# Mutating a nanobody against a Streptomyces NIPSNAP protein

The target is a NIPSNAP domain-containing protein from an unclassified Streptomyces.

Target sequence: MITCHLRYEIDPRQVSAFEEYVTGWIPIVNRLGGTHHGCFLPSEGANDIAYALFSFPSLAAYESYREAIRRDAEARGLWQLSEQTGCIRRFDRTFLRPVTGVTGARATA

Starting nanobody, numbered sequentially along the chain: EVQLVESGGGVVQPGGSLRLSCVASRIDFSRSSMAWYRQTPGNQRDWLATIGARGYTYYADSVKGRFTVSRDNAKNTVYLQMNSLRPEDTALYYCRDTYYGYWGQGTLVTVSS

Predicted complex (target, then binder):
Amino acid sequence: MITCHLRYEIDPRQVSAFEEYVTGWIPIVNRLGGTHHGCFLPSEGANDIAYALFSFPSLAAYESYREAIRRDAEARGLWQLSEQTGCIRRFDRTFLRPVTGVTGARATA
Amino acid sequence: EVQLVESGGGVVQPGGSLRLSCVASRIDFSRSSMAWYRQTPGNQRDWLATIGARGYTYYADSVKGRFTVSRDNAKNTVYLQMNSLRPEDTALYYCRDTYYGYWGQGTLVTVSS
């Protein structure tokens, strides 16, 4: 299991467009073999930093996902949205090993 | 639970237009992103267009410039305006809530000469 941590530097004038962009990835990640853990917008503190988290069974599964999104029309549409609005200034990916078998308080559905 | 009901399908000649509607119930529609898909027999459902809760739209290359997605939050309705229709657009058209992933039943569009 590998977790991708995305840290976005966004245009604070374009938070609404970014919210659309980052939430649009939730169904794409989930249908292409991942598990999306959520999106987090600026609240208190810096007004231009946002996060997203998702996991794959392995780095090989993540590589297959990266190949698939290059051919995915919905992913292309989201990239066009980000370019049109300029909502993302820069981002970083960090790959992490999740702690498994131990969970904190469960979120209710 | 969420229910999505598509309507507005029918038979139309090439070059014609149709407007599809999808009425959503039991959902906070104003906070939902809505999408349109279509399906031909023996194939997977193809994504066509999405309209976000805040009105941002994006489209598949195959329909960009011909199809327009819009929404009316007062009526809990998303629309797909289809112009310059071609025989290749013949399909069963679905709306979908992108967050929870609910599907409608579909509405049939037939484009024939």

The structures and binding effects described here may be plausible, but all are computed and none is measured.

## T50->V/Y58->S

With T50->V/Y58->S, both in the binder's CDR2 loop, predicted affinity decreases sharply. T50 only grazes target E20 and E74, while the Y58 ring lies against G77, L78 and L81 on a target helix. The variant cannot be placed reliably on the target. Losing the ring is a likely cause, though the two mutations are not separated. The starting nanobody remains the working design.

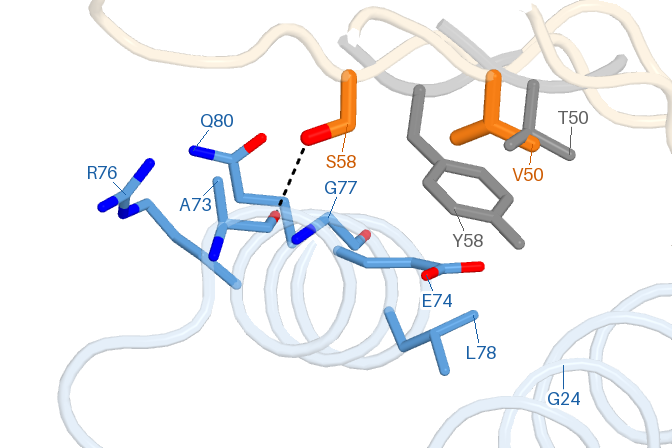
T50->V/Y58->S, with old side chains in gray, new ones in orange and target residues, including E74, G77 and L78, in blue. These views use one predicted model apiece and draw its polar contacts as dashes; the text goes by what most predictions agree on, which may be fewer bonds.

## R54->K

R54->K in CDR2 is predicted to be harmless. Arginine rests against target S16 and E19 and forms a salt bridge with E19. Lysine, also positive, preserves that bridge but leans on target E20 instead. Its backbone gains a hydrogen bond to E20 as binder G52 loses one. The trade appears even and is not adopted.

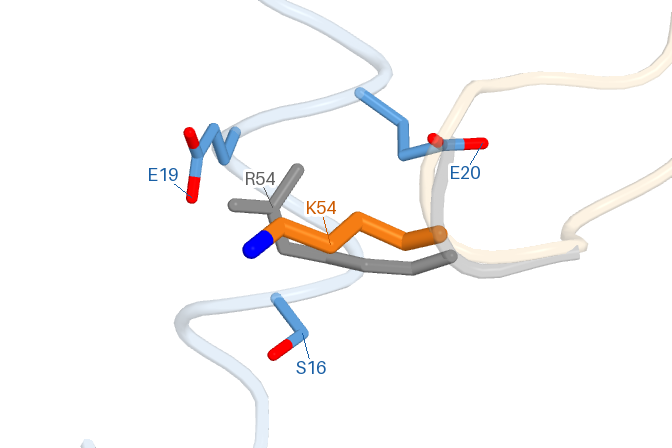
R54->K beside target S16, E19 and E20.

## Y56->T

Y56->T in CDR2 brings a predicted loss. Tyrosine spans target S16, A17, E20 and L81, whereas the short threonine reaches only L81. Binder G52 also loses its bond to target E20, and binder R54 its contact with S16. Threonine probably covers too little of this surface, and Y56 stays.

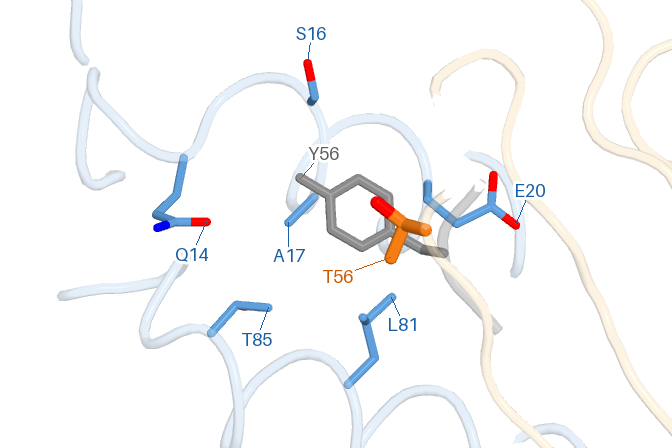
Y56->T with target S16, A17, E20 and L81.

## Y56->I

Predicted affinity hardly moves with Y56->I. Isoleucine still touches target S16, A17 and L81, and binder Y58 picks up E20, although the backbone bonds from binder G52 and A53 to E20 disappear. The contrast with threonine suggests that nonpolar bulk matters more here than a ring. The working design is unchanged.

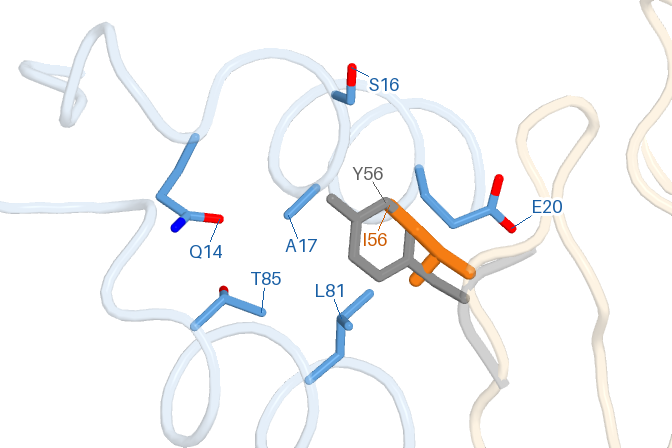
Y56->I among target S16, A17, E20 and L81.

## Y58->N/T98->Y

The Y58->N/T98->Y variant is inferior by the score. N58 keeps target G77 and hydrogen-bonds to the backbone of A73, but gives up L78 and L81. In CDR3, where threonine merely brushes target P27, Y98 lies against G24 and P27 and hydrogen-bonds to E74.

The binder shifts, and its R31 replaces its R54 in the salt bridge to target E19. The new contacts apparently fail to make up for the lost ones, and neither mutation is kept.

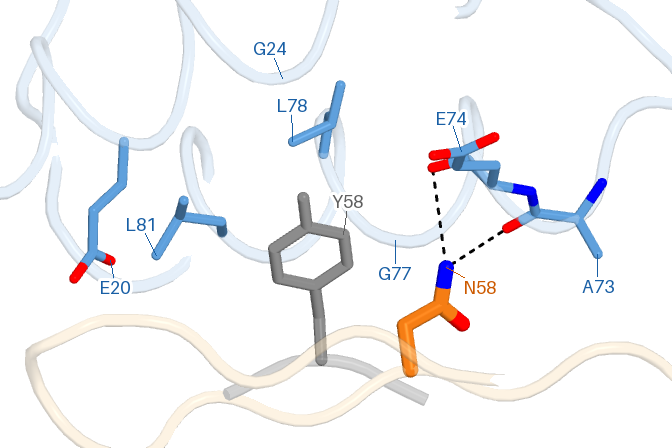
Y58->N near target A73, G77, L78 and L81.

## G52->L

G52->L causes a large predicted loss. This CDR2 glycine hydrogen-bonds to target E20 through its backbone, and with leucine no dependable binding arrangement emerges. Other variants lose that bond harmlessly, so crowding or a distorted loop is the likelier explanation. Glycine stays.

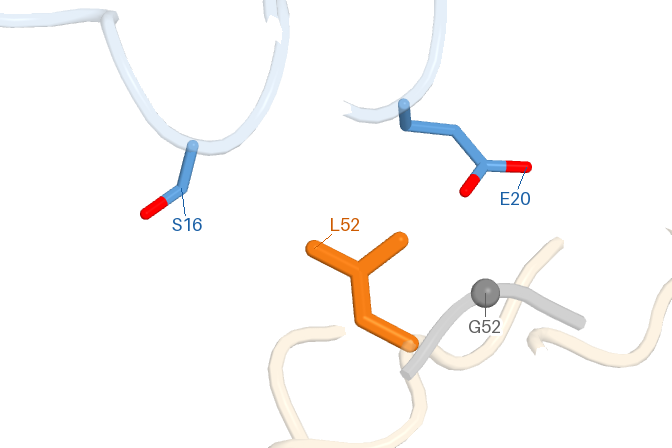
G52->L next to target S16 and E20.

## R54->Q/Y58->V

R54->Q/Y58->V is predicted to be very harmful. Glutamine lacks the charge that pairs with target E19, and valine, though hydrophobic, is much smaller than the ring covering target G77, L78 and L81. The modelled complex is too uncertain to show which matters more, and the pair is dropped.

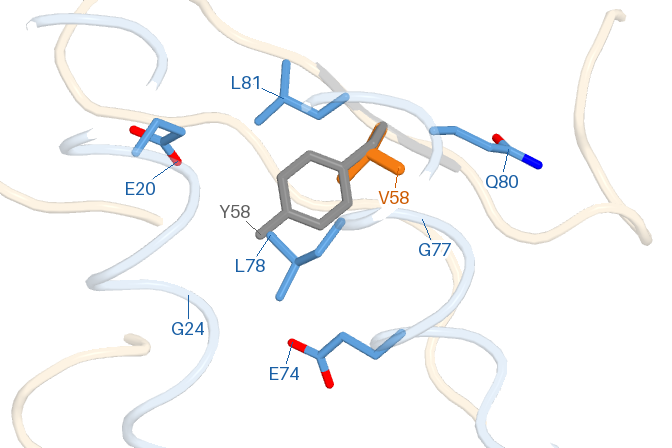
Y58->V, laid onto the earlier design's pose, with target G77, L78 and L81.

## R54->K/Y58->S

Predicted affinity decreases steeply with R54->K/Y58->S, and the binder finds no convincing position on the target. Since R54->K alone is harmless, suspicion falls on Y58->S. Target G77 has no side chain, leaving a flat patch of helix that a ring can cover and a small polar serine probably cannot. The variant is discarded.

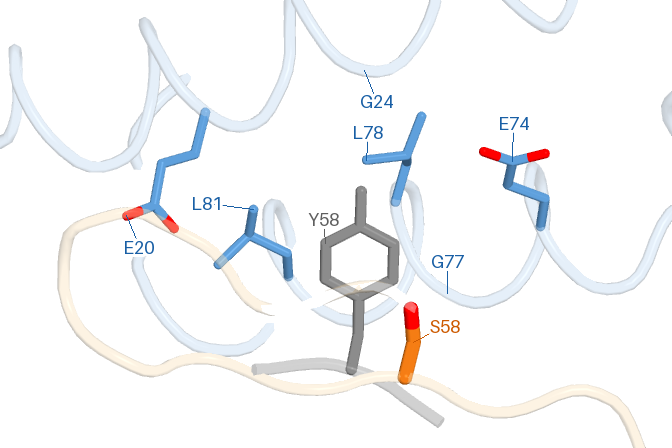
Y58->S facing target G77, L78 and L81.

## Y56->W/Y58->F

By the score, Y56->W/Y58->F is far inferior. Both original tyrosines touch target L81, and although both replacements are aromatic, their contacts cannot be modelled with confidence. Tryptophan may be too bulky, or the Y58 hydroxyl may matter in a way the contacts do not reveal. Both tyrosines stay.

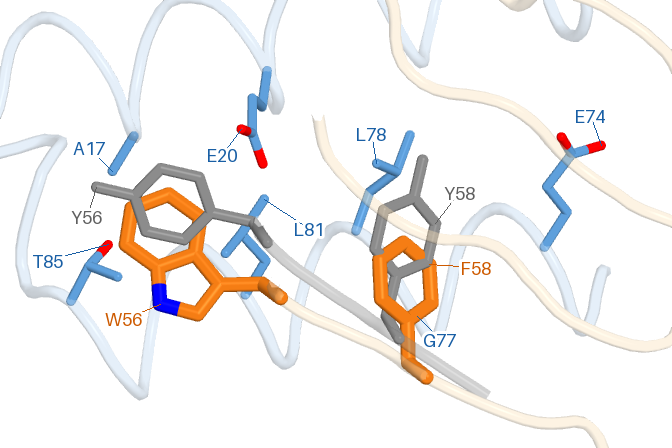
Y56->W/Y58->F with target A17, E20, G77, L78 and L81.

## S33->F/G101->D

Predicted affinity increases with S33->F/G101->D. In CDR1, serine's hydrogen bond to target E20 gives way to a ring lying across E20, T23 and G24. Target E20 gains backbone bonds from binder R54 and G55 while losing the one from G52. Position 101 in CDR3 makes no lasting target contact before or after.

Broader packing is a plausible reason for the gain, but neither mutation is tested alone. Both enter the working design.

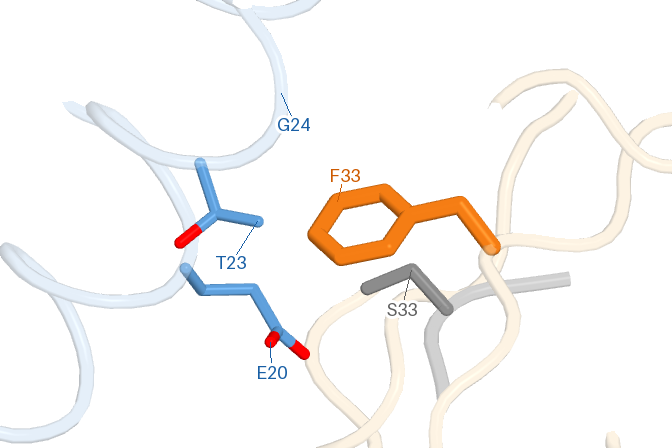
S33->F against target E20, T23 and G24.

## F33->S/Y99->D

F33->S/Y99->D leaves predicted affinity about level. F33's contacts with target E20, T23 and G24 vanish, as does the contact between Y99 in CDR3 and target I26. Neither replacement engages the target steadily.

A new salt bridge from binder R54 to target E20 may compensate. The result also cautions against crediting the previous gain to F33 alone. The working design keeps F33 and Y99.

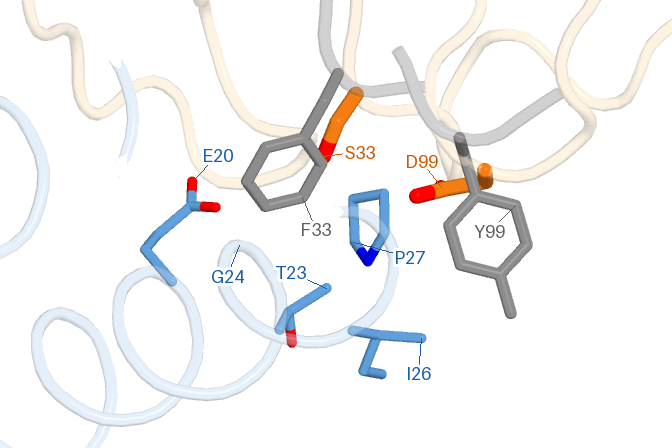
F33->S/Y99->D with target E20, T23, G24 and I26.

## R96->I

R96->I, at the base of CDR3, is predicted to be helpful. Arginine sits close to target R31, another positive residue, while isoleucine is neutral and has no persistent target contact. Relief of charge repulsion is the likely benefit. Elsewhere, binder D61 regains a salt bridge with target R76, while hydrogen bonds from binder Y37 to target E74 and from binder Y56 to target A17 are lost. I96 is carried forward.

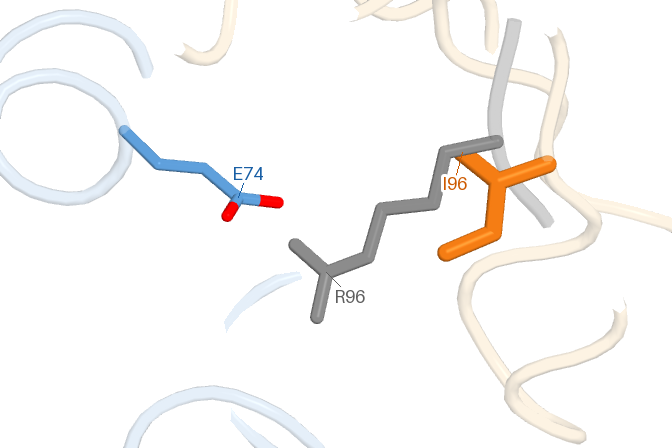
R96->I shown with target E74.

## R54->G/Y58->F

A large predicted loss follows R54->G/Y58->F, and no trustworthy complex emerges. Glycine removes the salt bridge to target E19 and may loosen CDR2. Phenylalanine removes only the hydroxyl from the ring over target G77 and L78. Both variants containing F58 fare badly, but each has another mutation that could be responsible. The working design stands.

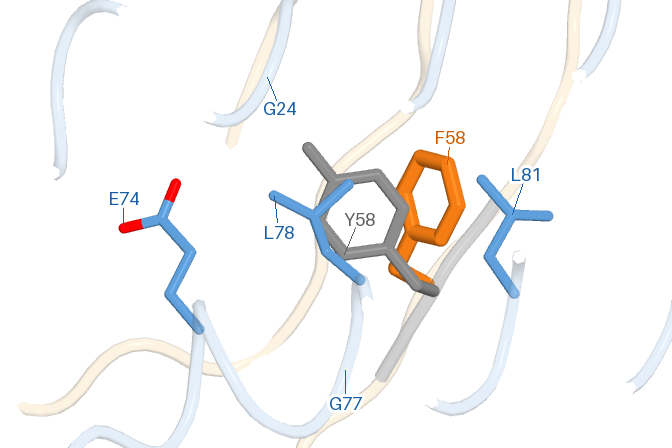
Y58->F, overlaid on the earlier design's pose, near target E74, G77 and L78.

## G52->H

With G52->H, predicted affinity decreases greatly. Glycine now only skims target E20, yet histidine leaves the binder without a well-defined placement. As with leucine, this suggests that the position lacks room for a large side chain or needs glycine's backbone freedom. G52 is retained.

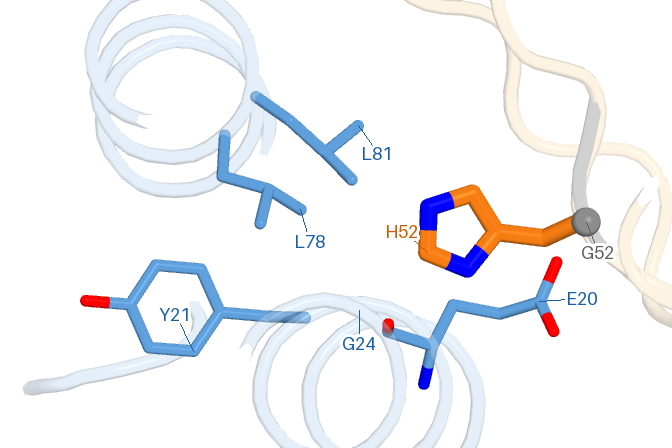
G52->H, placed on the earlier design's pose, with target E20, Y21, G24 and L78.

## R54->K/Y99->L

The R54->K/Y99->L variant is superior by the score. K54 retains the salt bridge to target E19 and the backbone bond to E20, and adds packing against E19. L99 exchanges tyrosine's contact with target I26 for T23 and P27, whose nonpolar surfaces suit leucine. Binder Y58 slips away from target L81.

The earlier neutral result for R54->K hints at a role for L99, but it comes from a different background. Both mutations join the working design.

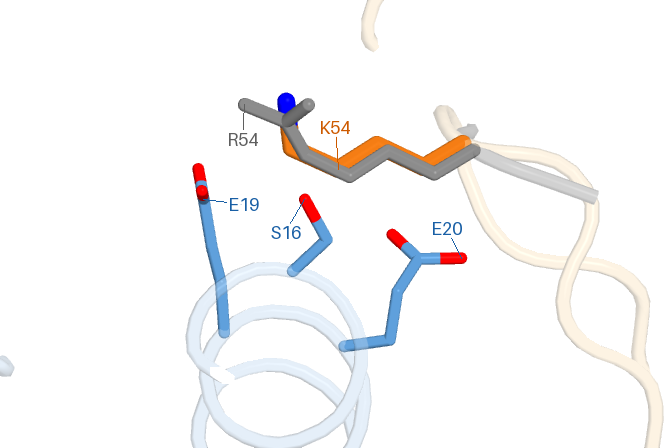
R54->K alongside target S16, E19 and E20.

## Y56->F

Y56->F makes essentially no difference to predicted affinity. Phenylalanine preserves the contacts with target S16, A17, E20 and L81, along with the backbone bond to E20. The hydroxyl seems dispensable here, consistent with the isoleucine result. The working design keeps Y56.

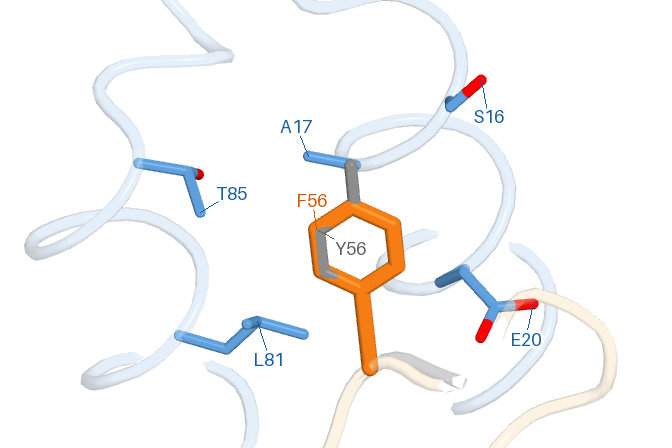
Y56->F beside target S16, A17, E20 and L81.

## Y58->G

Y58->G is predicted to be severely harmful. Tyrosine covers target G77 and L78, whereas glycine holds no stable contact. Binder Y56 takes over that patch but abandons target S16 and A17, and binder D61 loses its hydrogen bond to target Q80. This single mutation is the most direct evidence that the Y58 side chain supports the interface, and it is not carried forward.

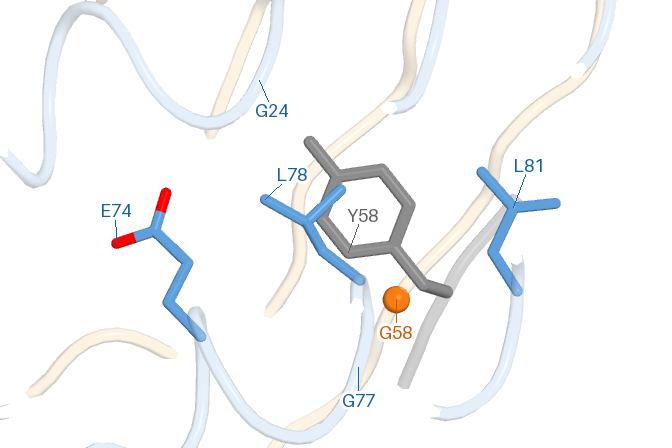
Y58->G opposite target G77, L78 and L81.

## The final design

The best design overall carries S33->F/R54->K/R96->I/Y99->L/G101->D. It shows a large predicted gain over the start, and its interface is modelled with confidence.

Final sequence: EVQLVESGGGVVQPGGSLRLSCVASRIDFSRSFMAWYRQTPGNQRDWLATIGAKGYTYYADSVKGRFTVSRDNAKNTVYLQMNSLRPEDTALYYCIDTLYDYWGQGTLVTVSS

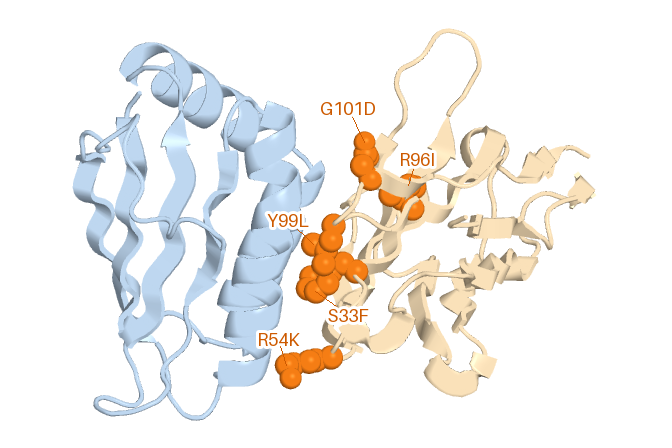
The whole final complex, with the target in pale blue, the binder in pale orange and side chains that differ from the start as orange spheres.

## What this target wants

The predictions favor a binder that grips this helical surface mainly through CDR2. They call for tyrosine at 58, over target G77 and L78, and enough nonpolar bulk at 56 to span target S16, A17 and L81, where tyrosine, phenylalanine and isoleucine all serve. Lysine or arginine at 54 pairs with target E19, while the loop's backbone bonds to E20.

Around that core, framework W47 meets target A73 and E74, and binder D61 and K64 supply polar partners for target R76 and Q80, though these positions are untested. The favored design also puts F33 and L99 against the target's T23 to P27 stretch and carries D101, with their individual contributions unresolved. Neutral isoleucine is preferred to arginine at 96.

The predictions argue against bulk in place of binder G52, a short polar residue at 56, replacing Y58, and positive charge near target R31.